User: The target is the DNA polymerase beta domain protein region from Ktedonobacterales.

Target sequence: MHERGMNVPRGNARTDVSHIAHKVIAEYRRIGGFAFGYGQGSVFVGFSQDSDLDINLVWERACPPQRSERPVVLLCDSGHEPVQFDEASLALDKLWVDGRQVDVVHHSRKTFDNWLEHIHRGDGWQESVWPLPLFAVSGFFYGVLLDDAHGDGALAHAALALFPDALIHKTHEALARNFPF

Starting nanobody sequence: QVQLQESGGGLVQAGGSLKLSCTASGLTTTRAVLGWFRQIARKKREFVASIFVENGITNYLDSVKGRFIISRDDAKNTLYLQMNSLKPEDTAVYYCAALALYDEDDEERFRYYWGQGTQVTVSS

A model of the two together, with the target as the first chain:
Amino acid sequence: MHERGMNVPRGNARTDVSHIAHKVIAEYRRIGGFAFGYGQGSVFVGFSQDSDLDINLVWERACPPQRSERPVVLLCDSGHEPVQFDEASLALDKLWVDGRQVDVVHHSRKTFDNWLEHIHRGDGWQESVWPLPLFAVSGFFYGVLLDDAHGDGALAHAALALFPDALIHKTHEALARNFPF
Amino acid sequence: QVQLQESGGGLVQAGGSLKLSCTASGLTTTRAVLGWFRQIARKKREFVASIFVENGITNYLDSVKGRFIISRDDAKNTLYLQMNSLKPEDTAVYYCAALALYDEDDEERFRYYWGQGTQVTVSS
């Protein structure tokens, strides 16, 4: 199995997105309080094979793990320095793993559930907070569940699949207003 | 407070039928989705079927569509999964699950509930 399907890659085993993502998540989950993880963006959904990986981790904690708890030095390829951004609304690690750049974004369960609440209410596209709940939930819904041992990710996904068509219509209206052509 | 209890699992021959039940005691909101998931050995939990409490809309995993029927008895607070034309590939631990939206102390919160699971084994 080959990512491009054209030329034979070098003789290493598959170096696919799934392998790197699971390797990364395995180290983070050792911290404790891990709920589930998902990949988002063009690489995970199959539109690109050479872009950076975007991994999202959801935690059963009031806040994501602190900078010092996160295994960025252990994970990052030698010759590269990991970078961490911890702002009020963003917990992000930028790493190089097996030659690929990986962004790991951390969310509390409460932050994730708040996105679902906004979508359920139908107001997830008009908030002034970042990320907008509509875009965050879309990344989750169309992304790939990577580690979900307890099933909460799958349960949330199933709940979103049955949300009313009116929400889909509001999404199309918002896109049309901001991108008229 | 909410407790999900499955029953009705067992051993059945391929082509046979089973009906699973799940009692959802303590569920007090209609803003909920109930569902069945299954876990085949060494794999993650797989969605099987779901039903919205409020409006009765259902959804199914493609591979069980037409063979499995999810239903709910409002009076008994009980969720069912009628499983027909069973195949060895349907062998799994089946879990009842609920995602419910509660209004608690000036904010809404989703609550995630899982049962303990019931074994279904389909022999050839």
């Amino acid at each position: 199995m080959h990512e491009r399907g054209m030329n034979v890659p070098r003789g290493n085993a598959r170096t696919d997105v799934s392998h790197i993502a699971h390797k990364v998540i395995a180290e983070y989950r050792r911290i404790g309080g891990f709920a589930f993880g998902y990949g988002q963006g063009s690489v995970f959904v199959g539109f690109s094979q050479d872009s950076d990986l975007d991994i999202n981790l959801v935690w059963e904690r009031a806040c994501p793990p602190q900078r010092s708890e996160r295994p960025v030095v252990l994970l990052c390829d030698s010759g590269h320095e990991p970078v961490q951004f911890d702002e009020a609304s963003l917990a992000l690690d930028k790493l190089w793993v097996d030659g690929r750049q990986v962004d790991v974004v951390h969310h509390s369960r409460k932050t994730f559930d708040n996105w679902l609440e906004h979508i359920h209410r139908g107001d997830g596209w008009q908030e002034s907070v970042w990320p907008l709940p509509l875009f965050a939930v879309s990344g989750f819904f169309y992304g790939v569940l990577l580690d979900d041992a307890h099933g909460d990710g799958a349960l949330a996904h199933a709940a979103l699949a049955l949300f009313p068509d009116a929400l889909i219509h509001k999404t199309h209206e918002a896109l049309a207003r901001n991108f008229p052509f | 407070q909410v407790q999900l209890q499955e029953s009705g699992g067992g051993l059945v021959q391929a082509g046979g039928s089973l009906k699973l039940s799940c009692t959802a005691s303590g569920l007090t909101t209609t803003r909920a989705v109930l569902g069945w998931f299954r876990q085949i050995a060494r794999k993650k939990r797989e969605f099987v079927a779901s039903i919205f409490v409020e409006n009765g809309i259902t959804n199914y995993l493609d591979s069980v569509k037409g063979r499995f029927i999810i239903s709910r008895d409002d009076a008994k607070n009980t969720l069912y999964l009628q499983m027909n034309s069973l195949k060895p590939e349907d062998t799994a631990v089946y879990y009842c699950a609920a995602l419910a939206l509660y209004d608690e102390d000036d904010e809404e919160r989703f609550r995630y509930y899982w049962g303990q699971g019931t074994q279904v084994t389909v022999s050839s």

Expert: All the structures and outcomes discussed here are computed predictions of the binding interface, not measurements.

User: Numbering each chain sequentially, the first trial is R31->L in the binder's CDR1, where the arginine only grazes the target's H120. What happens?

Expert: The design ranks lower, so the starting nanobody remains the running best. The model cannot place the edited binder with confidence. Leucine is shorter and uncharged, which may suit this spot less well, but so faint an original contact hardly explains the loss.

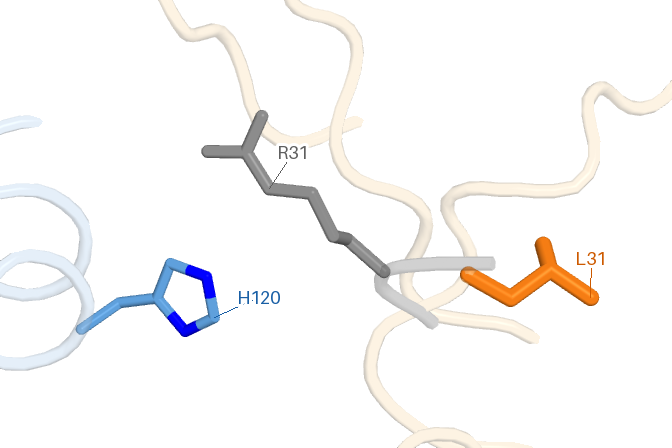
Close-up of R31->L by target H120, with the old side chain in gray, the new one in orange and the target's residues in blue. Throughout, dashed lines are the polar contacts of just the one model drawn; the description keeps to bonds found in a majority of the models.

User: What about N59->L in CDR2? The asparagine rests against the target's L162.

Expert: The modelled interface deteriorates, and the edit is dropped. No reliable pose emerges. Setting a leucine beside another leucine sounds attractive, but this position may prefer a small polar side chain that can also face water.

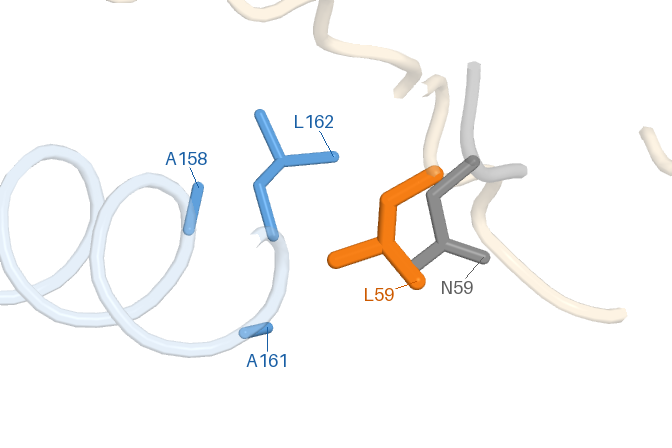
Close-up of N59->L with target A158, A161 and L162.

User: In CDR3, L99 lies against the target's L155. How does L99->V fare?

Expert: By the model it is less likely to bind, so L99 stays. The binding pose becomes uncertain. Valine is still hydrophobic, but it is a carbon shorter and branches nearer the backbone, so it may fail to reach L155 on the target's helix.

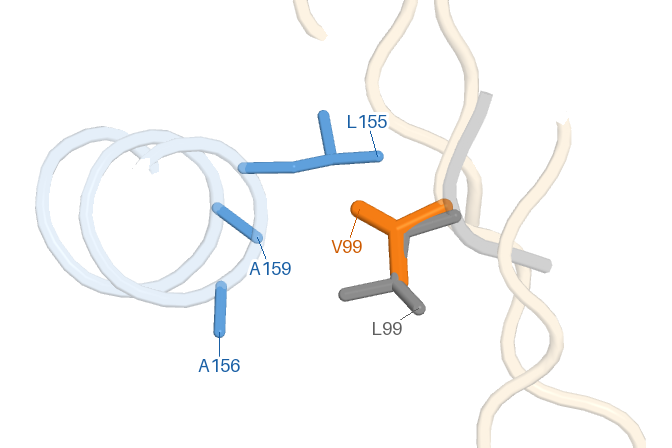
Close-up of L99->V with target L155, A156 and A159.

User: The binder's Y112, also in CDR3, sits against target R109, D113, D152 and L155, and hydrogen bonds to D113. What does Y112->S do?

Expert: It underperforms in silico and is set aside. The prediction settles on no dependable arrangement. Serine keeps a hydroxyl but lacks the ring that holds it out toward D113, so both the packing and the hydrogen bond are probably lost.

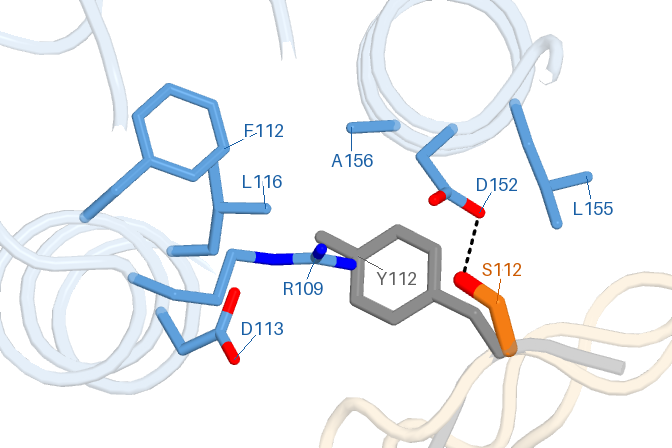
Close-up of Y112->S with target R109, F112, D113, L116, D152, L155 and A156.

User: Next is S50->T in CDR2, where the serine just brushes the target's L162. What is the result?

Expert: The modelled interface improves, and the T50 design becomes the running best. Threonine lightly touches both A158 and L162 of the target. Elsewhere, binder F37 now meets target A158, and binder E108 meets target E117. The added methyl group may help the nanobody settle against the helix bearing A158, since its own contacts are slight.

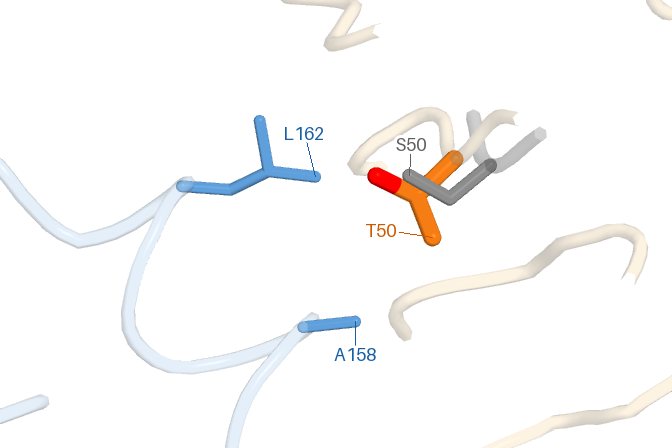
Close-up of S50->T with target A158 and L162.

User: With T50 in place, binder Y112 still contacts target R109, D113, D152 and L155, with its hydrogen bond to D113. How does Y112->F compare?

Expert: It ranks far lower than the running best, and the tyrosine is kept. The model finds no trustworthy pose. Phenylalanine differs only by the missing hydroxyl, which suggests that the bond to D113 matters greatly and that a purely nonpolar ring fits poorly beside the target's aspartates.

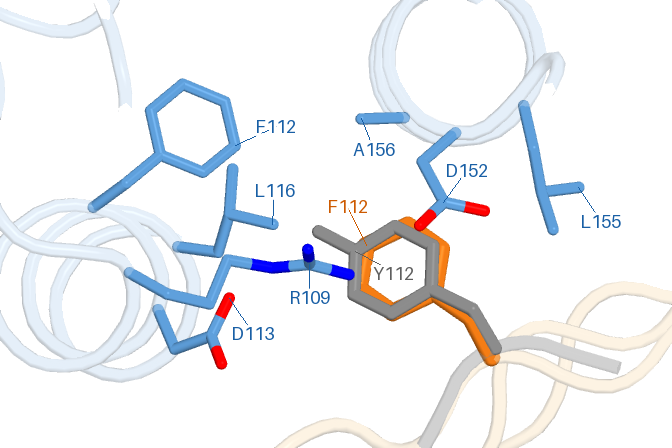
Close-up of Y112->F with target R109, F112, D113, L116, D152, L155 and A156.

User: The binder's I57 in CDR2 makes only glancing contact with target L162. What comes of I57->V?

Expert: The ranking is about the same, and the running best keeps I57. Valine skims L162 just as isoleucine does, so the carbon it lacks seems to contribute little.

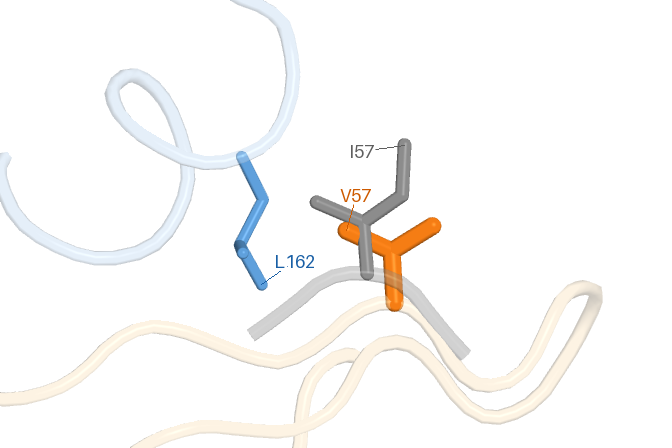
Close-up of I57->V with target L162.

User: Now Y112->S is made on the T50 design, replacing the tyrosine that bonds to target D113 and also touches R109, D152 and L155. How does it do here?

Expert: It is expected to reduce affinity sharply, and it is discarded. Again the binder has no clear placement. Taken with the phenylalanine result, this suggests that neither a hydroxyl nor a ring is enough alone: the site seems to need them together.

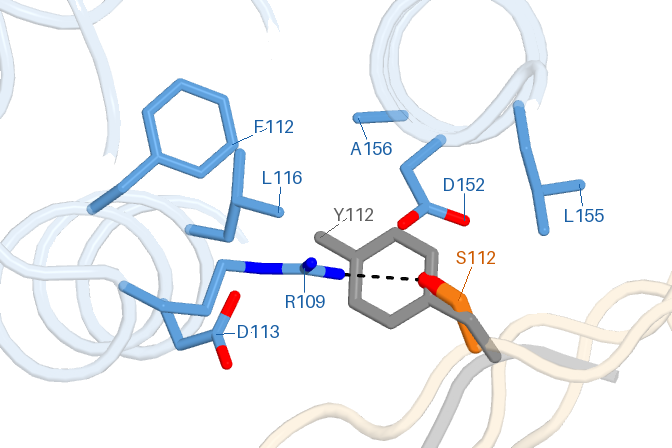
Close-up of Y112->S on the T50 design, with target R109, F112, D113, L116, D152, L155 and A156.

User: What about I57->E, at the CDR2 isoleucine that skims target L162?

Expert: This design outperforms the running best in silico and takes its place, carrying T50 and E57. The glutamate makes fuller contact with L162, while binder E108 loses touch with target E117 and binder Y112 with target R109. Its methylene groups may lie along the leucine with the charge left in water. No salt bridge appears, though, and the contacts only partly explain the gain.

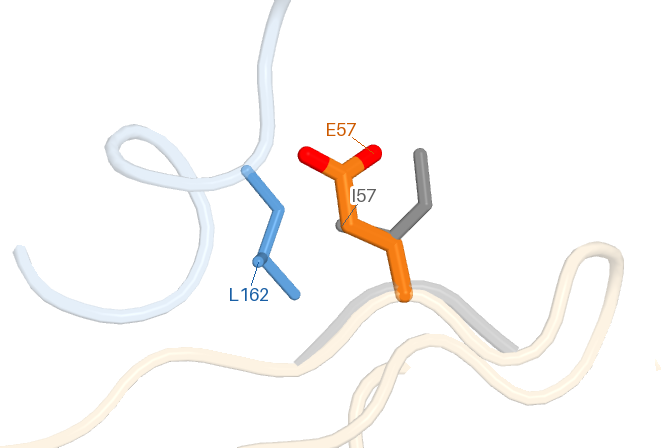
Close-up of I57->E with target L162.

User: In this running best, F52 of CDR2 is only in faint contact with target L162. What does F52->Y bring?

Expert: The design ranks far higher, so Y52 joins T50 and E57 in the running best. The tyrosine hydrogen bonds to target H120 and lies against L162. Other contacts appear too: binder K44 meets target D148, binder L99 reaches target A159, and the backbone of binder F110 hydrogen bonds to target E117. The added hydroxyl probably lets this residue link the two target helices bearing H120 and L162, seating the whole nanobody more snugly.

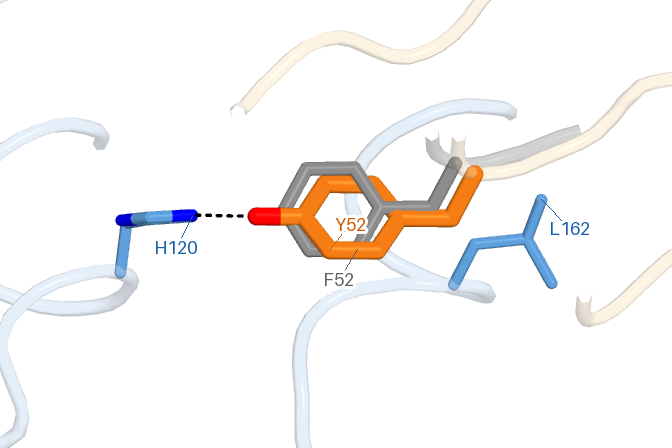
Close-up of F52->Y with target H120 and L162.

User: Also in CDR2, T58 has a marginal contact with target L162. How does T58->V turn out?

Expert: The modelled interface is essentially unchanged, and T58 stays. Valine has nearly the same shape and grazes L162 in the same way, so the threonine's hydroxyl appears to matter little here.

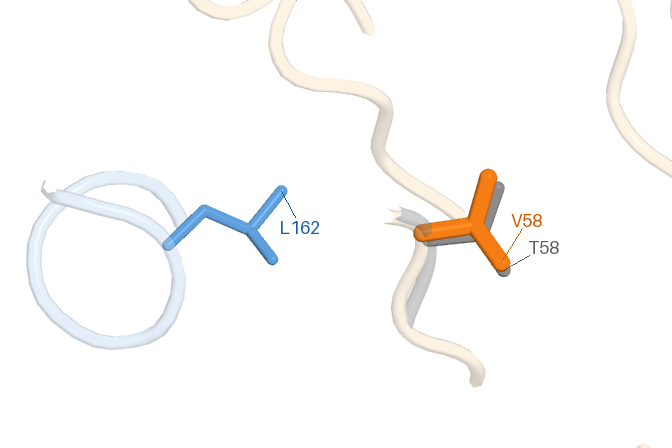
Close-up of T58->V with target L162.

User: The binder's Y52 now bonds to target H120 and rests on L162. What happens with Y52->W?

Expert: The model makes it less likely to bind, and Y52 is retained. Tryptophan presses against target H120 and F163, but the hydrogen bond and the L162 contact are gone. Binder L99 also loses target A159, and even the easing of a close approach between like charges, binder R109 and target K110, does not compensate. As with phenylalanine, an aromatic ring without the hydroxyl seems to be insufficient.

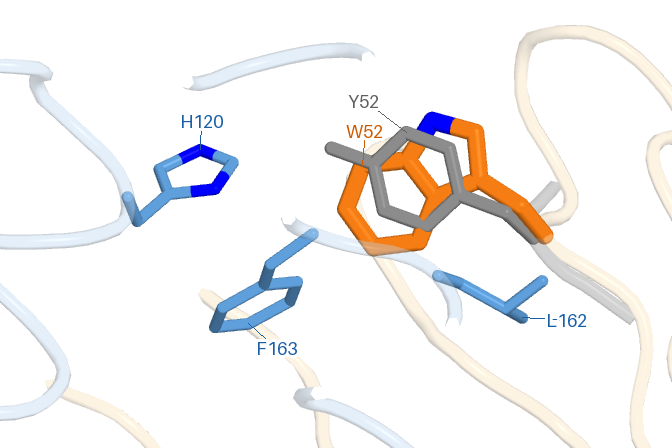
Close-up of Y52->W with target H120, L162 and F163.

User: In CDR1 of the running best, R31 leans on target H120. What is the effect of R31->K?

Expert: The two designs rank about level, and R31 stays. Lysine leans on H120 as well. Given the earlier loss with leucine, the position may favor a long, positively charged side chain without needing arginine specifically, although leucine is tested on a different background.

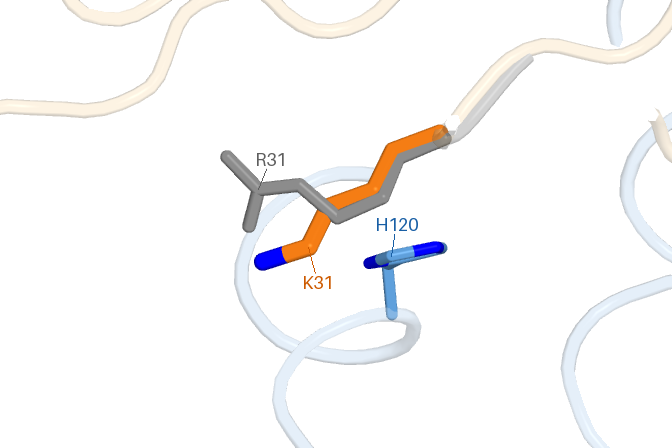
Close-up of R31->K with target H120.

User: Binder Y112 currently touches target D113, D152 and L155, and hydrogen bonds to D113. What about Y112->E?

Expert: The modelled interface deteriorates severely, so the edit is not carried forward. There is no convincing pose. Glutamate removes the ring and would bring a negative charge close to D113 and D152, which probably repel it. Like serine and phenylalanine, it cannot offer both a ring and a hydrogen bond donor.

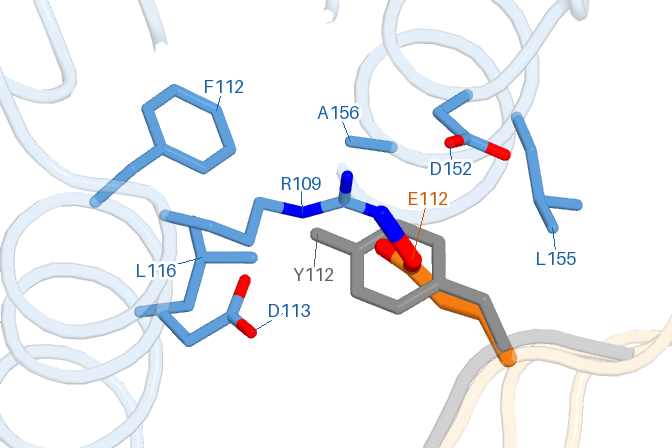
Close-up of Y112->E with target R109, F112, D113, L116, D152, L155 and A156.

User: The binder's I51 in CDR2 scarcely reaches target L162. How does I51->E fare?

Expert: It performs about the same in silico, and the running best keeps I51. Glutamate has the same faint contact with L162. That such a change in chemistry goes almost unnoticed suggests the side chain has little part in the interface, though this says nothing about the nanobody's stability.

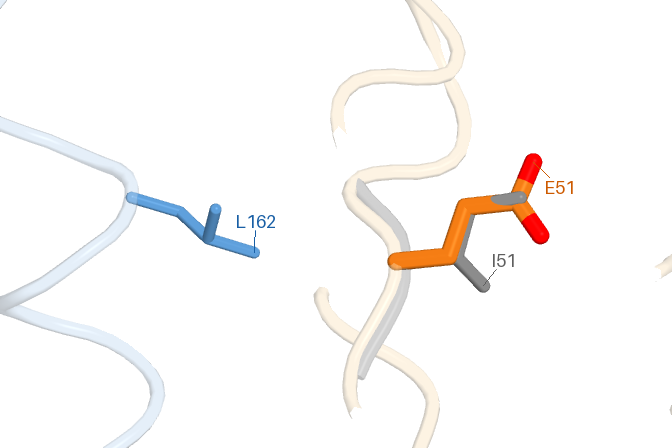
Close-up of I51->E with target L162.

User: Binder N59 still sits against target L162. What does N59->F do?

Expert: It is expected to reduce affinity, and N59 stays. The ring contacts target A161 as well as L162, but binder K44 loses its contact with target D148. The extra bulk may nudge the nanobody out of position. Both leucine and phenylalanine do worse than asparagine, so more hydrophobic surface does not seem to help here.

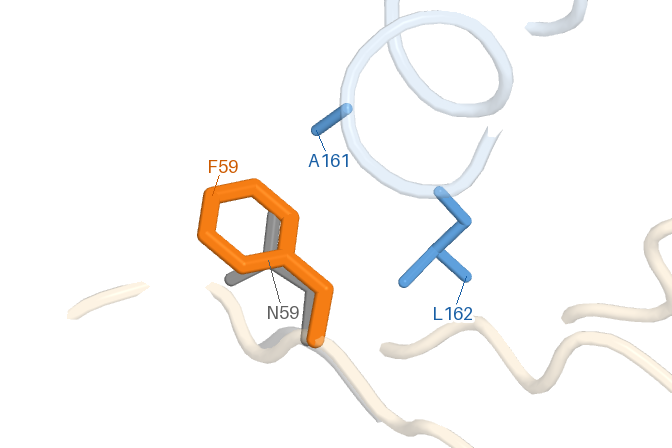
Close-up of N59->F with target A161 and L162.

User: And I51->L, at the CDR2 isoleucine that only brushes target L162?

Expert: The ranking hardly moves, so the running best is unchanged. Leucine also just brushes L162. Together with the glutamate result, this points to a position that the interface is largely indifferent to.

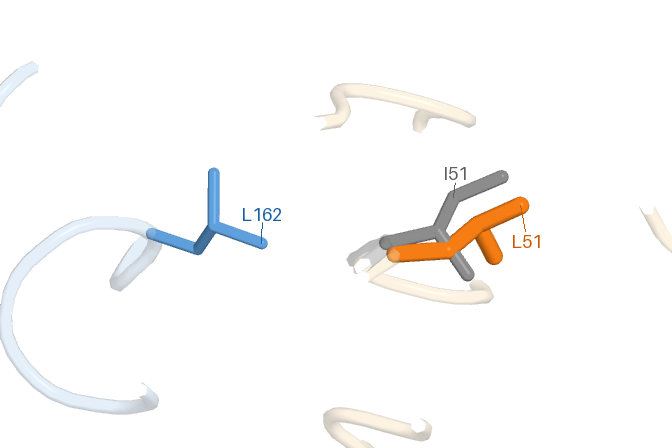
Close-up of I51->L with target L162.

User: In the running best, E57 of CDR2 now touches target L162 only lightly. What comes of E57->L?

Expert: The design is about as likely to bind, by the model, and E57 is kept. Leucine makes a similarly light contact with L162. So although glutamate improves on isoleucine earlier, its charge does not appear essential once Y52 is present.

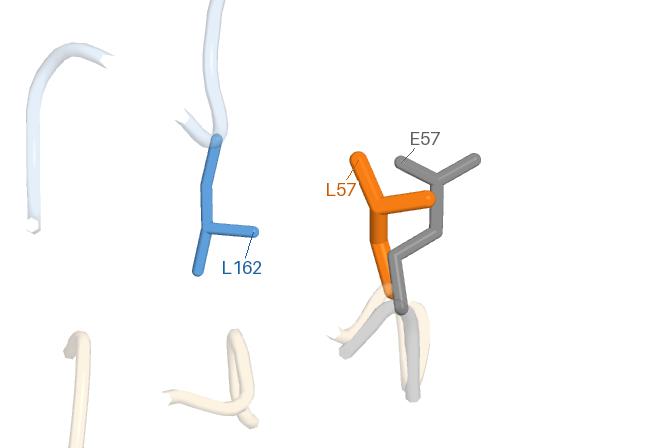
Close-up of E57->L with target L162.

User: Which design is best overall?

Expert: The one carrying S50->T, I57->E and F52->Y, all in CDR2. It ranks far higher than the starting nanobody, and its interface is predicted with confidence.

Final sequence: QVQLQESGGGLVQAGGSLKLSCTASGLTTTRAVLGWFRQIARKKREFVATIYVENGETNYLDSVKGRFIISRDDAKNTLYLQMNSLKPEDTAVYYCAALALYDEDDEERFRYYWGQGTQVTVSS

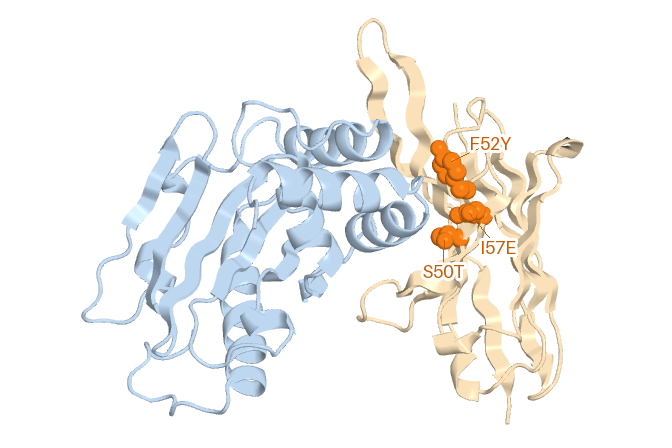
The whole final complex, with the target in pale blue, the binder in pale orange and the side chains that differ from the start as orange spheres.

User: What does this target want from a binder?

Expert: The predictions favor a binder that covers two helices, with hydrophobic side chains on their nonpolar faces and well-placed hydrogen bonds alongside. The clearest preferences are for tyrosines. Binder Y112 bonds to target D113 while lying against D152 and L155, and binder Y52 links target H120 to L162. At both positions, phenylalanine ranks far below tyrosine.

The target's L155, A158, A159 and L162 form a nonpolar strip covered by binder V33, F37, F47, A97, L99 and W114, while binder F110 covers target L116, H120 and F163. Salt bridges join binder E108 to target R121 and binder R109 to target E117, and binder R45 and W114 hydrogen bond to the target's H150 backbone and D152, respectively. Of these residues only L99 is tested, so the rest are supported by their modelled contacts alone.

Around that core, the predictions favor threonine over serine at binder position 50, asparagine at 59, and arginine or lysine at 31. Glutamate or leucine serves at 57, and positions 51 and 58 tolerate the edits tried. They disfavor shortening L99, putting leucine at 31, adding hydrophobic bulk at 59, enlarging Y52 to tryptophan and, above all, giving up either the ring or the hydroxyl of Y112.